Designing a Minibinder Against HyaE

The target is HyaE, a protein of the hydrogenase-1 operon in Rhodocyclus tenuis.

Target sequence: MSSLLHSPARRPEEHPLLQALLVRHGYPSLTPESLPDFLALPGESALFFVEDPQRFGETLDLAVILPELVAASPRPLRAGVLMPAAARALAPRYGIQRWPALVFVRGNDYLGALEGTHDWSEYLRLMPQLLAAAGTPAPVVGVPLTRLTSAAGAAS

Starting binder, 89 residues: MSEESSADLEELKRLFDKARELLERMEESGESATEAEREEQYEEAIDLILKILRILRRLQRRGVGPDDFIDILLEILRRFARVRRRARR

The site is largely helical. The target offers nonpolar surface at P16, L17, L60, V64 and W120, along with acidic D61 and E68 and basic R10 and R24. The binder meets it with its second and third helices. All structures and binding effects described here, however plausible, are computed and not measured.

Edits always refer to binder residues. Each mutant is built on, and compared with, the parent, meaning the best design up to that point.

1. With R57F and F80H, predicted binding deteriorates sharply relative to the parent. Binder R57, in helix 2, forms a salt bridge with target D61 and a hydrogen bond to the backbone of target G57, while binder F80, in helix 3, rests against target E68. Phenylalanine cannot make the arginine's polar bonds, and histidine is smaller and more polar than the ring it replaces. The mutant cannot be placed reliably on the target, and either edit could be responsible.

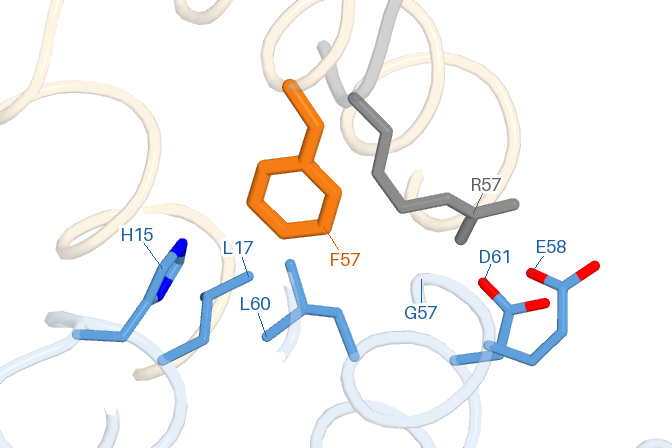
R57F is laid onto the parent's pose near target G57, L60 and D61, with the old side chain gray, the new one orange and target residues blue. These views use one predicted model apiece and draw its polar contacts as dashes; only those that persist from model to model count as bonds in the text.

2. The binder with L77Y and R88V is predicted to underperform the parent. Both positions lie in helix 3, where L77 meets target V64 and R88 only grazes target A71 and A72. Tyrosine may be too bulky or polar for the leucine's place, but the mutant has no dependable pose in which to check this.

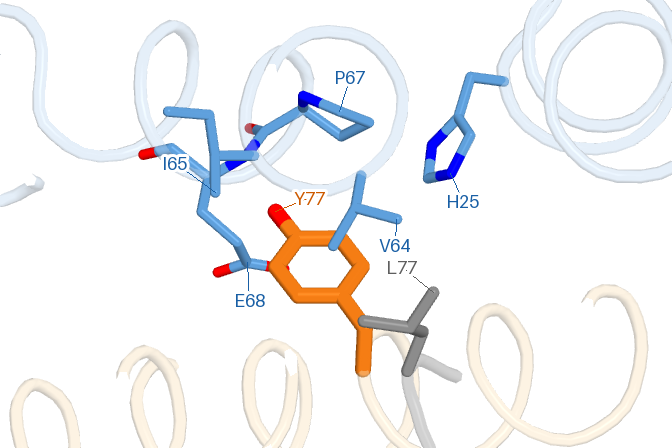
L77Y is laid onto the parent's pose beside target V64, I65 and E68.

3. Should the binder carry L53M and E75M, its affinity is expected to fall. Binder L53, in helix 2, nestles among target L60, D61 and V64, whereas binder E75 makes no lasting contact. The mutant's placement is uncertain. The longer, more flexible methionine may fit position 53 poorly, though an indirect effect of E75M remains possible.

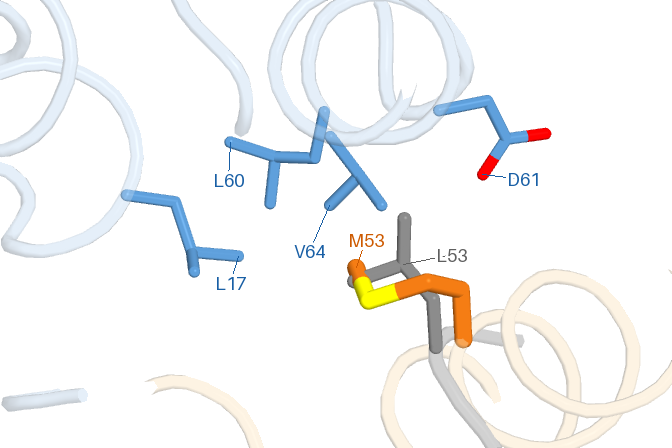
L53M is shown among target L17, L60, D61 and V64.

4. Swapped into the parent, R57P and D67S impair predicted binding. The pair removes the side chains that form salt bridges from binder R57 to target D61 and from binder D67 to target R10. Proline also lacks the backbone NH that helps hold a helix together. Any of these losses might matter, and no trustworthy pose emerges to distinguish them.

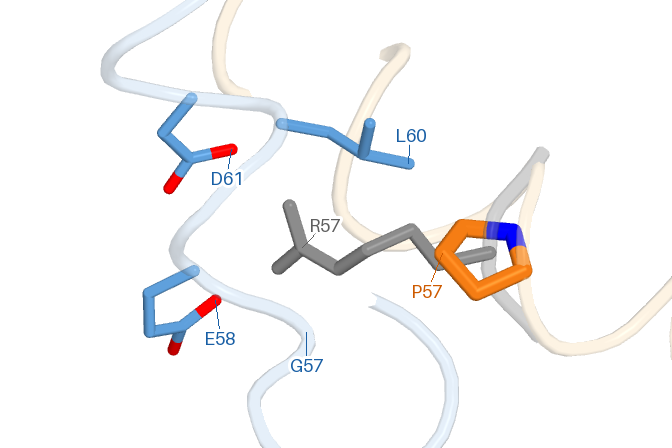
R57P is laid onto the parent's pose near target G57, E58, L60 and D61.

5. The E39Y, A81Q form of the binder grips the target more tightly in the model. In helix 3, A81 only brushes target E68, but glutamine reaches far enough to hydrogen-bond with it. Position 39, in helix 2, has no persistent contact before or after, and binder Y42 stops resting against target E68. The new bond is a plausible source of the gain, although E39Y also removes a negative charge from a binder facing acidic residues. Both edits are carried forward.

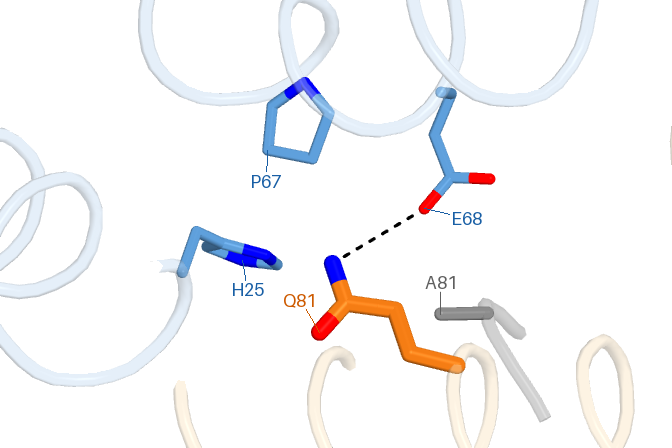
A81Q is shown with target H25, P67 and E68.

6. With I49R and V64I, predicted binding deteriorates. Binder I49, in helix 2, lightly touches target V64, and the arginine instead forms a salt bridge with target E68. The binder's own V64, in a loop, loses a faint contact with target L5 on becoming isoleucine. The pose shifts, separating binder L77 from target V64 and breaking the bond from binder Q81 to target E68. The new salt bridge apparently does not repay the disruption.

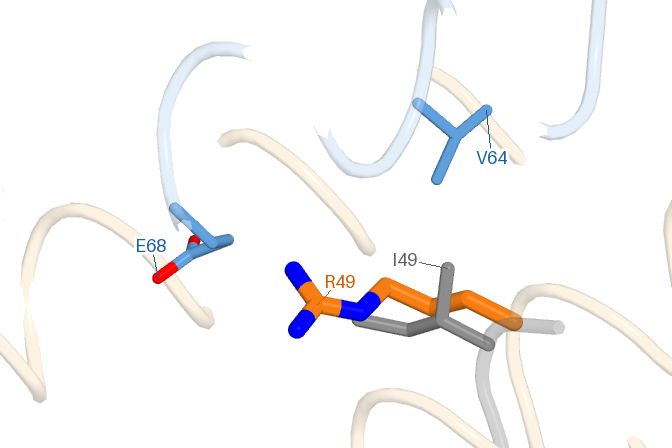
I49R is shown beside target V64 and E68.

7. The binder with L74F and R88Q is predicted to underperform the parent. Binder L74 lies against target L17 and R24, and its backbone hydrogen-bonds to that arginine. Phenylalanine spreads onto target P16 and A20 as well, but the backbone bond disappears. Binder Q88 gains a hydrogen bond to the backbone of target A71. Broader contact need not mean a better fit, and the ring may hold helix 3 in a less favorable position.

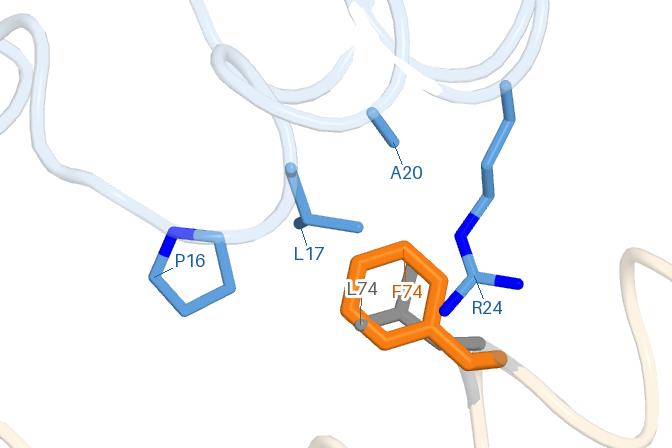
L74F is shown against target P16, L17, A20 and R24.

8. Should the binder carry L53K and R57K, its affinity is expected to fall steeply. No reliable pose is found. Lysine at 53 would bring a charge against nonpolar target L60 and V64, a likely penalty despite nearby target D61. Lysine at 57 keeps the positive charge but lacks arginine's broad hydrogen-bonding group.

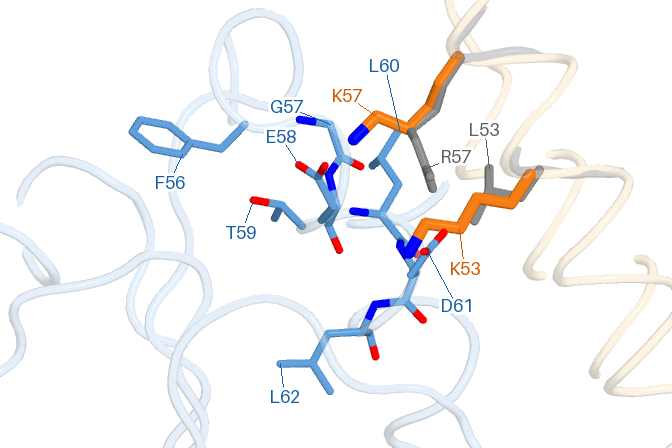
L53K and R57K are laid onto the parent's pose near target G57, L60 and D61.

9. Swapped into the parent, D68E and R84K severely impair predicted binding. Binder D68 has no regular partner on the target. Binder R84, further along helix 3, lies against target E68 and A71 and forms a salt bridge with the glutamate. Both edits conserve charge, yet the mutant cannot be docked with confidence. The shorter lysine may be unable to combine packing and charge pairing as arginine does.

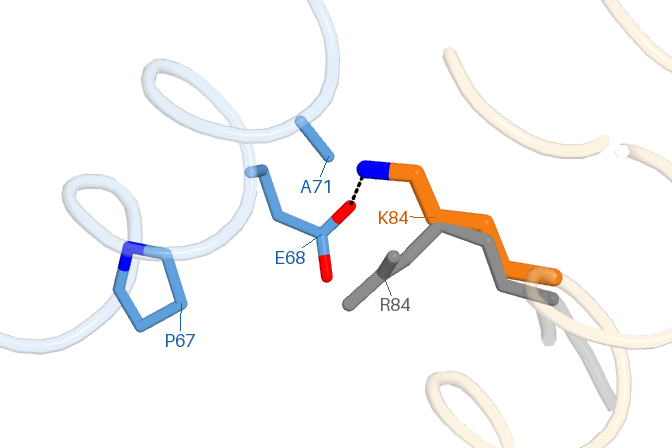
R84K is shown near target P67, E68 and A71.

10. The R57Y, D68E form grips the target about as tightly as the parent in the model. Tyrosine stays against target G57 but gives up the salt bridge to target D61, and binder position 68 remains out of contact. That bridge therefore seems dispensable here, and an aromatic ring at 57 is not enough to explain mutant 1. Tolerance of D68E also points to R84K as the likelier cause in mutant 9. Neither edit is kept.

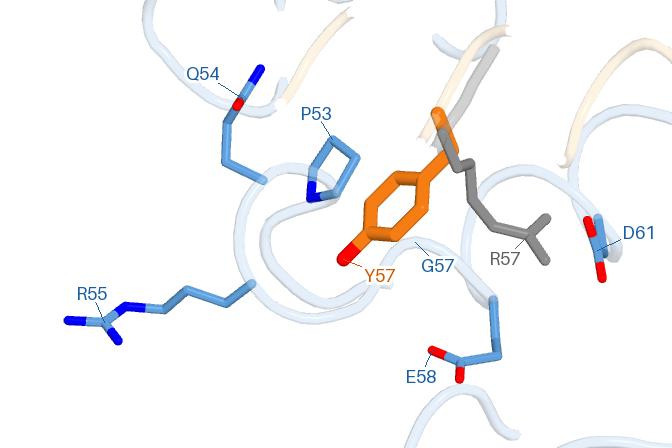
R57Y is shown near target Q54, G57, E58 and D61.

11. With L53V and L77Y, predicted binding deteriorates greatly. Both leucines, one from each helix, touch target V64 in the parent, and the mutant has no credible pose. Valine is shorter and less suited to a helix, while tyrosine may crowd the shared patch. L77Y has now appeared in two weaker mutants, though never alone.

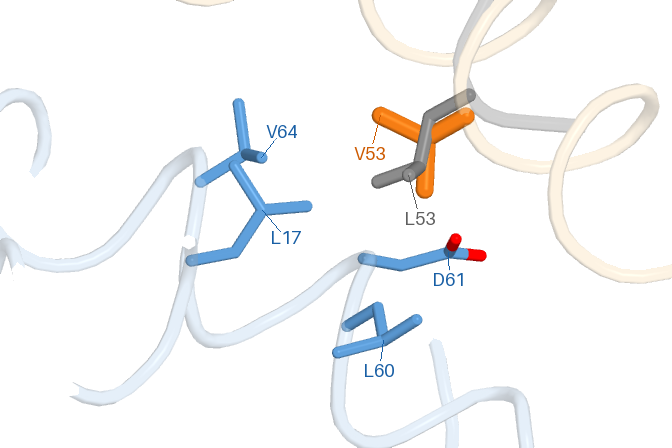
L53V is shown among target L17, L60, D61 and V64.

12. The binder with Y42Q and G65N is predicted to outbind the parent by a wide margin. Binder Y42, in helix 2, has no stable contact in this parent, whereas glutamine hydrogen-bonds to target E68 and lies against target W120. In the loop, G65N loses a backbone hydrogen bond to target L5. Binder I49 settles onto target V64, while binder L73 leaves target L17 and binder Q81 releases target E68. A slim amide that serves both an acid and an aromatic neighbor could explain the gain, but the loop edit may contribute. Both edits enter the parent.

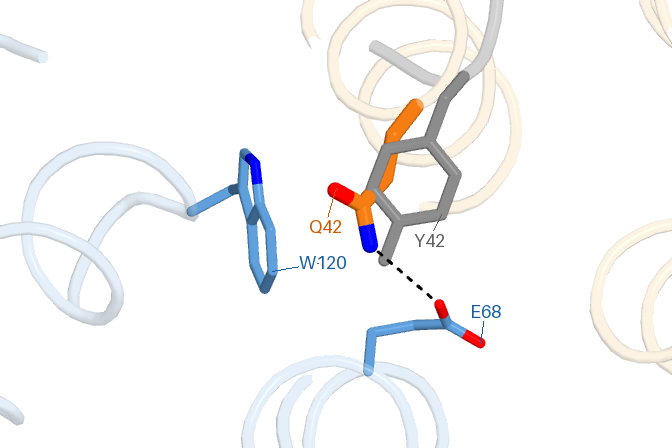
Y42Q is shown with target E68 and W120.

13. Should the binder carry Y39R and L53H, its affinity is expected to fall sharply. Binder position 39 loses its slight touch on target L124. Histidine at 53 keeps contact with target L60 and hydrogen-bonds to target D61, but leaves target V64. Binder R54 gains a salt bridge to target D61, and binder I70 reaches target L17. These gains make the large decline hard to explain from contacts, although the rigid ring may fit poorly.

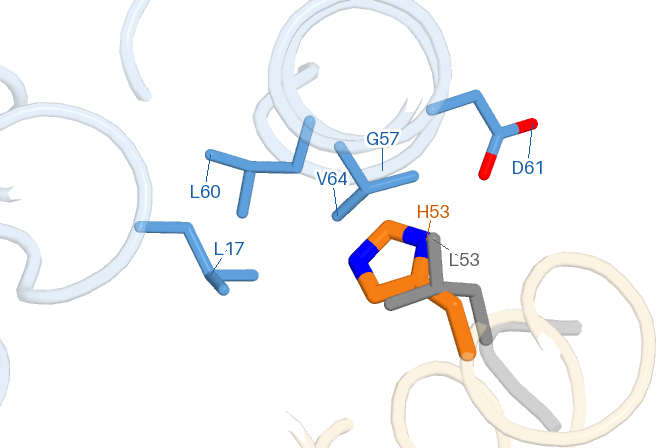
L53H is shown near target L60, D61 and V64.

14. Swapped into the parent, L53N and R78E boost predicted binding. Asparagine hydrogen-bonds to target D61 and the backbone of target L60 while retaining the leucine's contact with target V64. Unlike histidine, it thus adds polar bonds without leaving the valine. In helix 3, binder R78 lies against target R24, a like charge, and glutamate turns that encounter into a salt bridge. Binder I46, R57 and I70 also gain contact with target I65, L60 and L17, respectively. Either edit could account for the improvement, and both are retained.

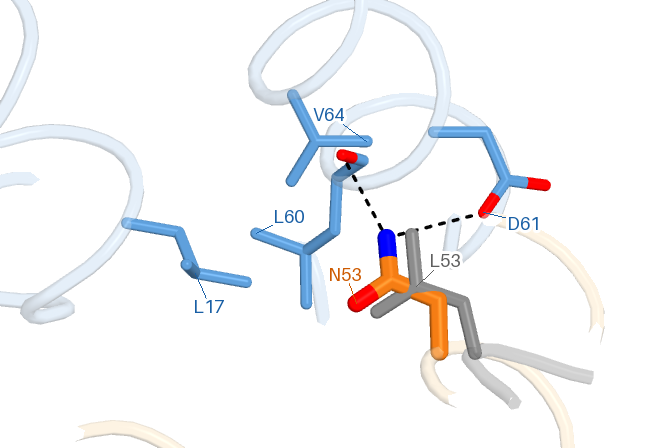
L53N is shown with target L17, L60, D61 and V64.

15. The L50F, I70D form grips the target far less tightly in the model. Phenylalanine, in helix 2, keeps the leucine's partners, target D61 and I65, though binder N53 slips from target V64 toward L60. In helix 3, binder I70 covers target P16 and L17, but aspartate touches only the proline. Placing a charge on this nonpolar patch is the likelier cost, although crowding by the ring cannot be excluded.

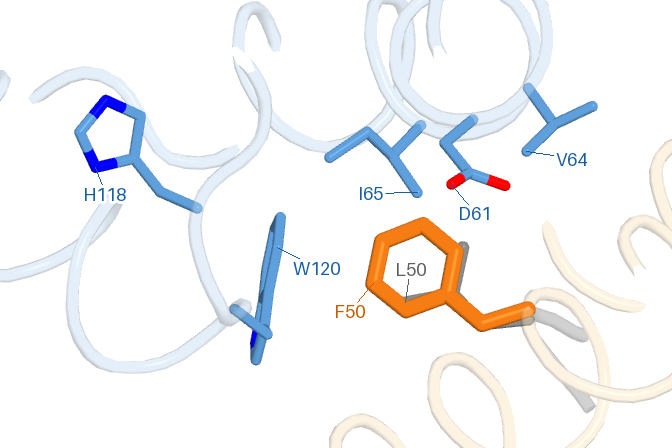
L50F is shown near target D61, V64, I65 and W120.

16. With R57Q and L74V, predicted binding deteriorates. Glutamine preserves the contacts with target G57 and L60, including the backbone hydrogen bond, but loses the salt bridge to target D61, which binder R54 takes up. Valine at 74 still touches target R24 but loses both the backbone bond to it and the contact with target L17. Since mutant 10 tolerates losing the bridge from position 57, suspicion falls more on the shortened side chain at 74.

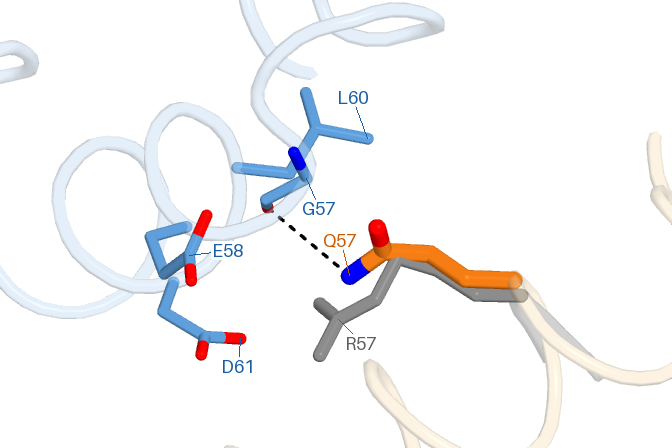
R57Q is shown beside target G57, E58, L60 and D61.

17. The binder with I49F and R54K is predicted to roughly match the parent. Phenylalanine meets target V64 as isoleucine does, and binder position 54 has no consistent contact in either form. Binder L74 and Q81 pick up target P16 and H25, while binder N53, R57 and I70 lose touch with target V64, L60 and L17, respectively. The exchanges appear to balance, and the parent is unchanged.

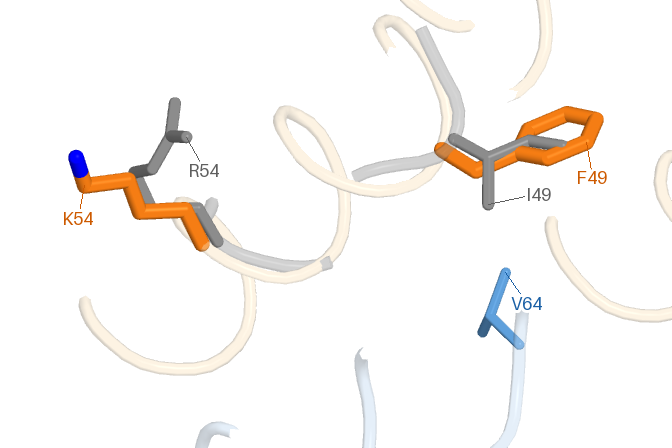
I49F and R54K are shown, with target V64.

The best design overall is mutant 14, which carries E39Y, Y42Q, L53N, G65N, R78E and A81Q. Its interface is modelled with confidence, and it is predicted to bind far better than the starting design.

Final sequence: MSEESSADLEELKRLFDKARELLERMEESGESATEAERYEQQEEAIDLILKINRILRRLQRRGVNPDDFIDILLEILERFQRVRRRARR

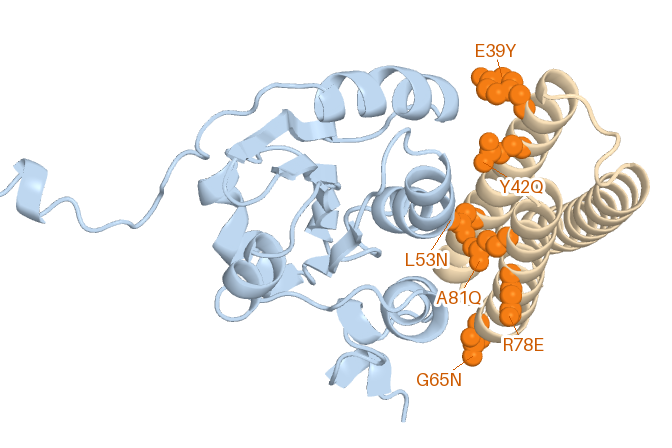
The final complex is shown with the target pale blue, the binder pale orange and the side chains that differ from the start as orange spheres.

For this target, the predictions favor a nonpolar contact surface with well-matched polar partners around it. Binder I46, I49, L50 and L77 cover the region of target V64 and I65, while binder I70, L73 and L74 cover target P16 and L17. Aliphatic side chains suit these positions, with leucine preferred at 74 and 77 and room for phenylalanine at 49. Among polar groups, the predictions favor glutamine at binder position 42 for target E68 and W120, and asparagine at 53 for target L60, D61 and V64. Binder D67, E78 and R84 supply opposite charges to target R10, R24 and E68, respectively. Binder R57 pairs with target D61, though that charge appears less essential.

Because the edits come in pairs, the cautions are inferences. The predictions disfavor charge at binder positions 49, 53 and 70, histidine, methionine or valine at 53, a ring or a shorter side chain at 74, tyrosine at 77, proline at 57 and lysine at 84. New polar bonds look most useful when the nonpolar packing around target V64 survives.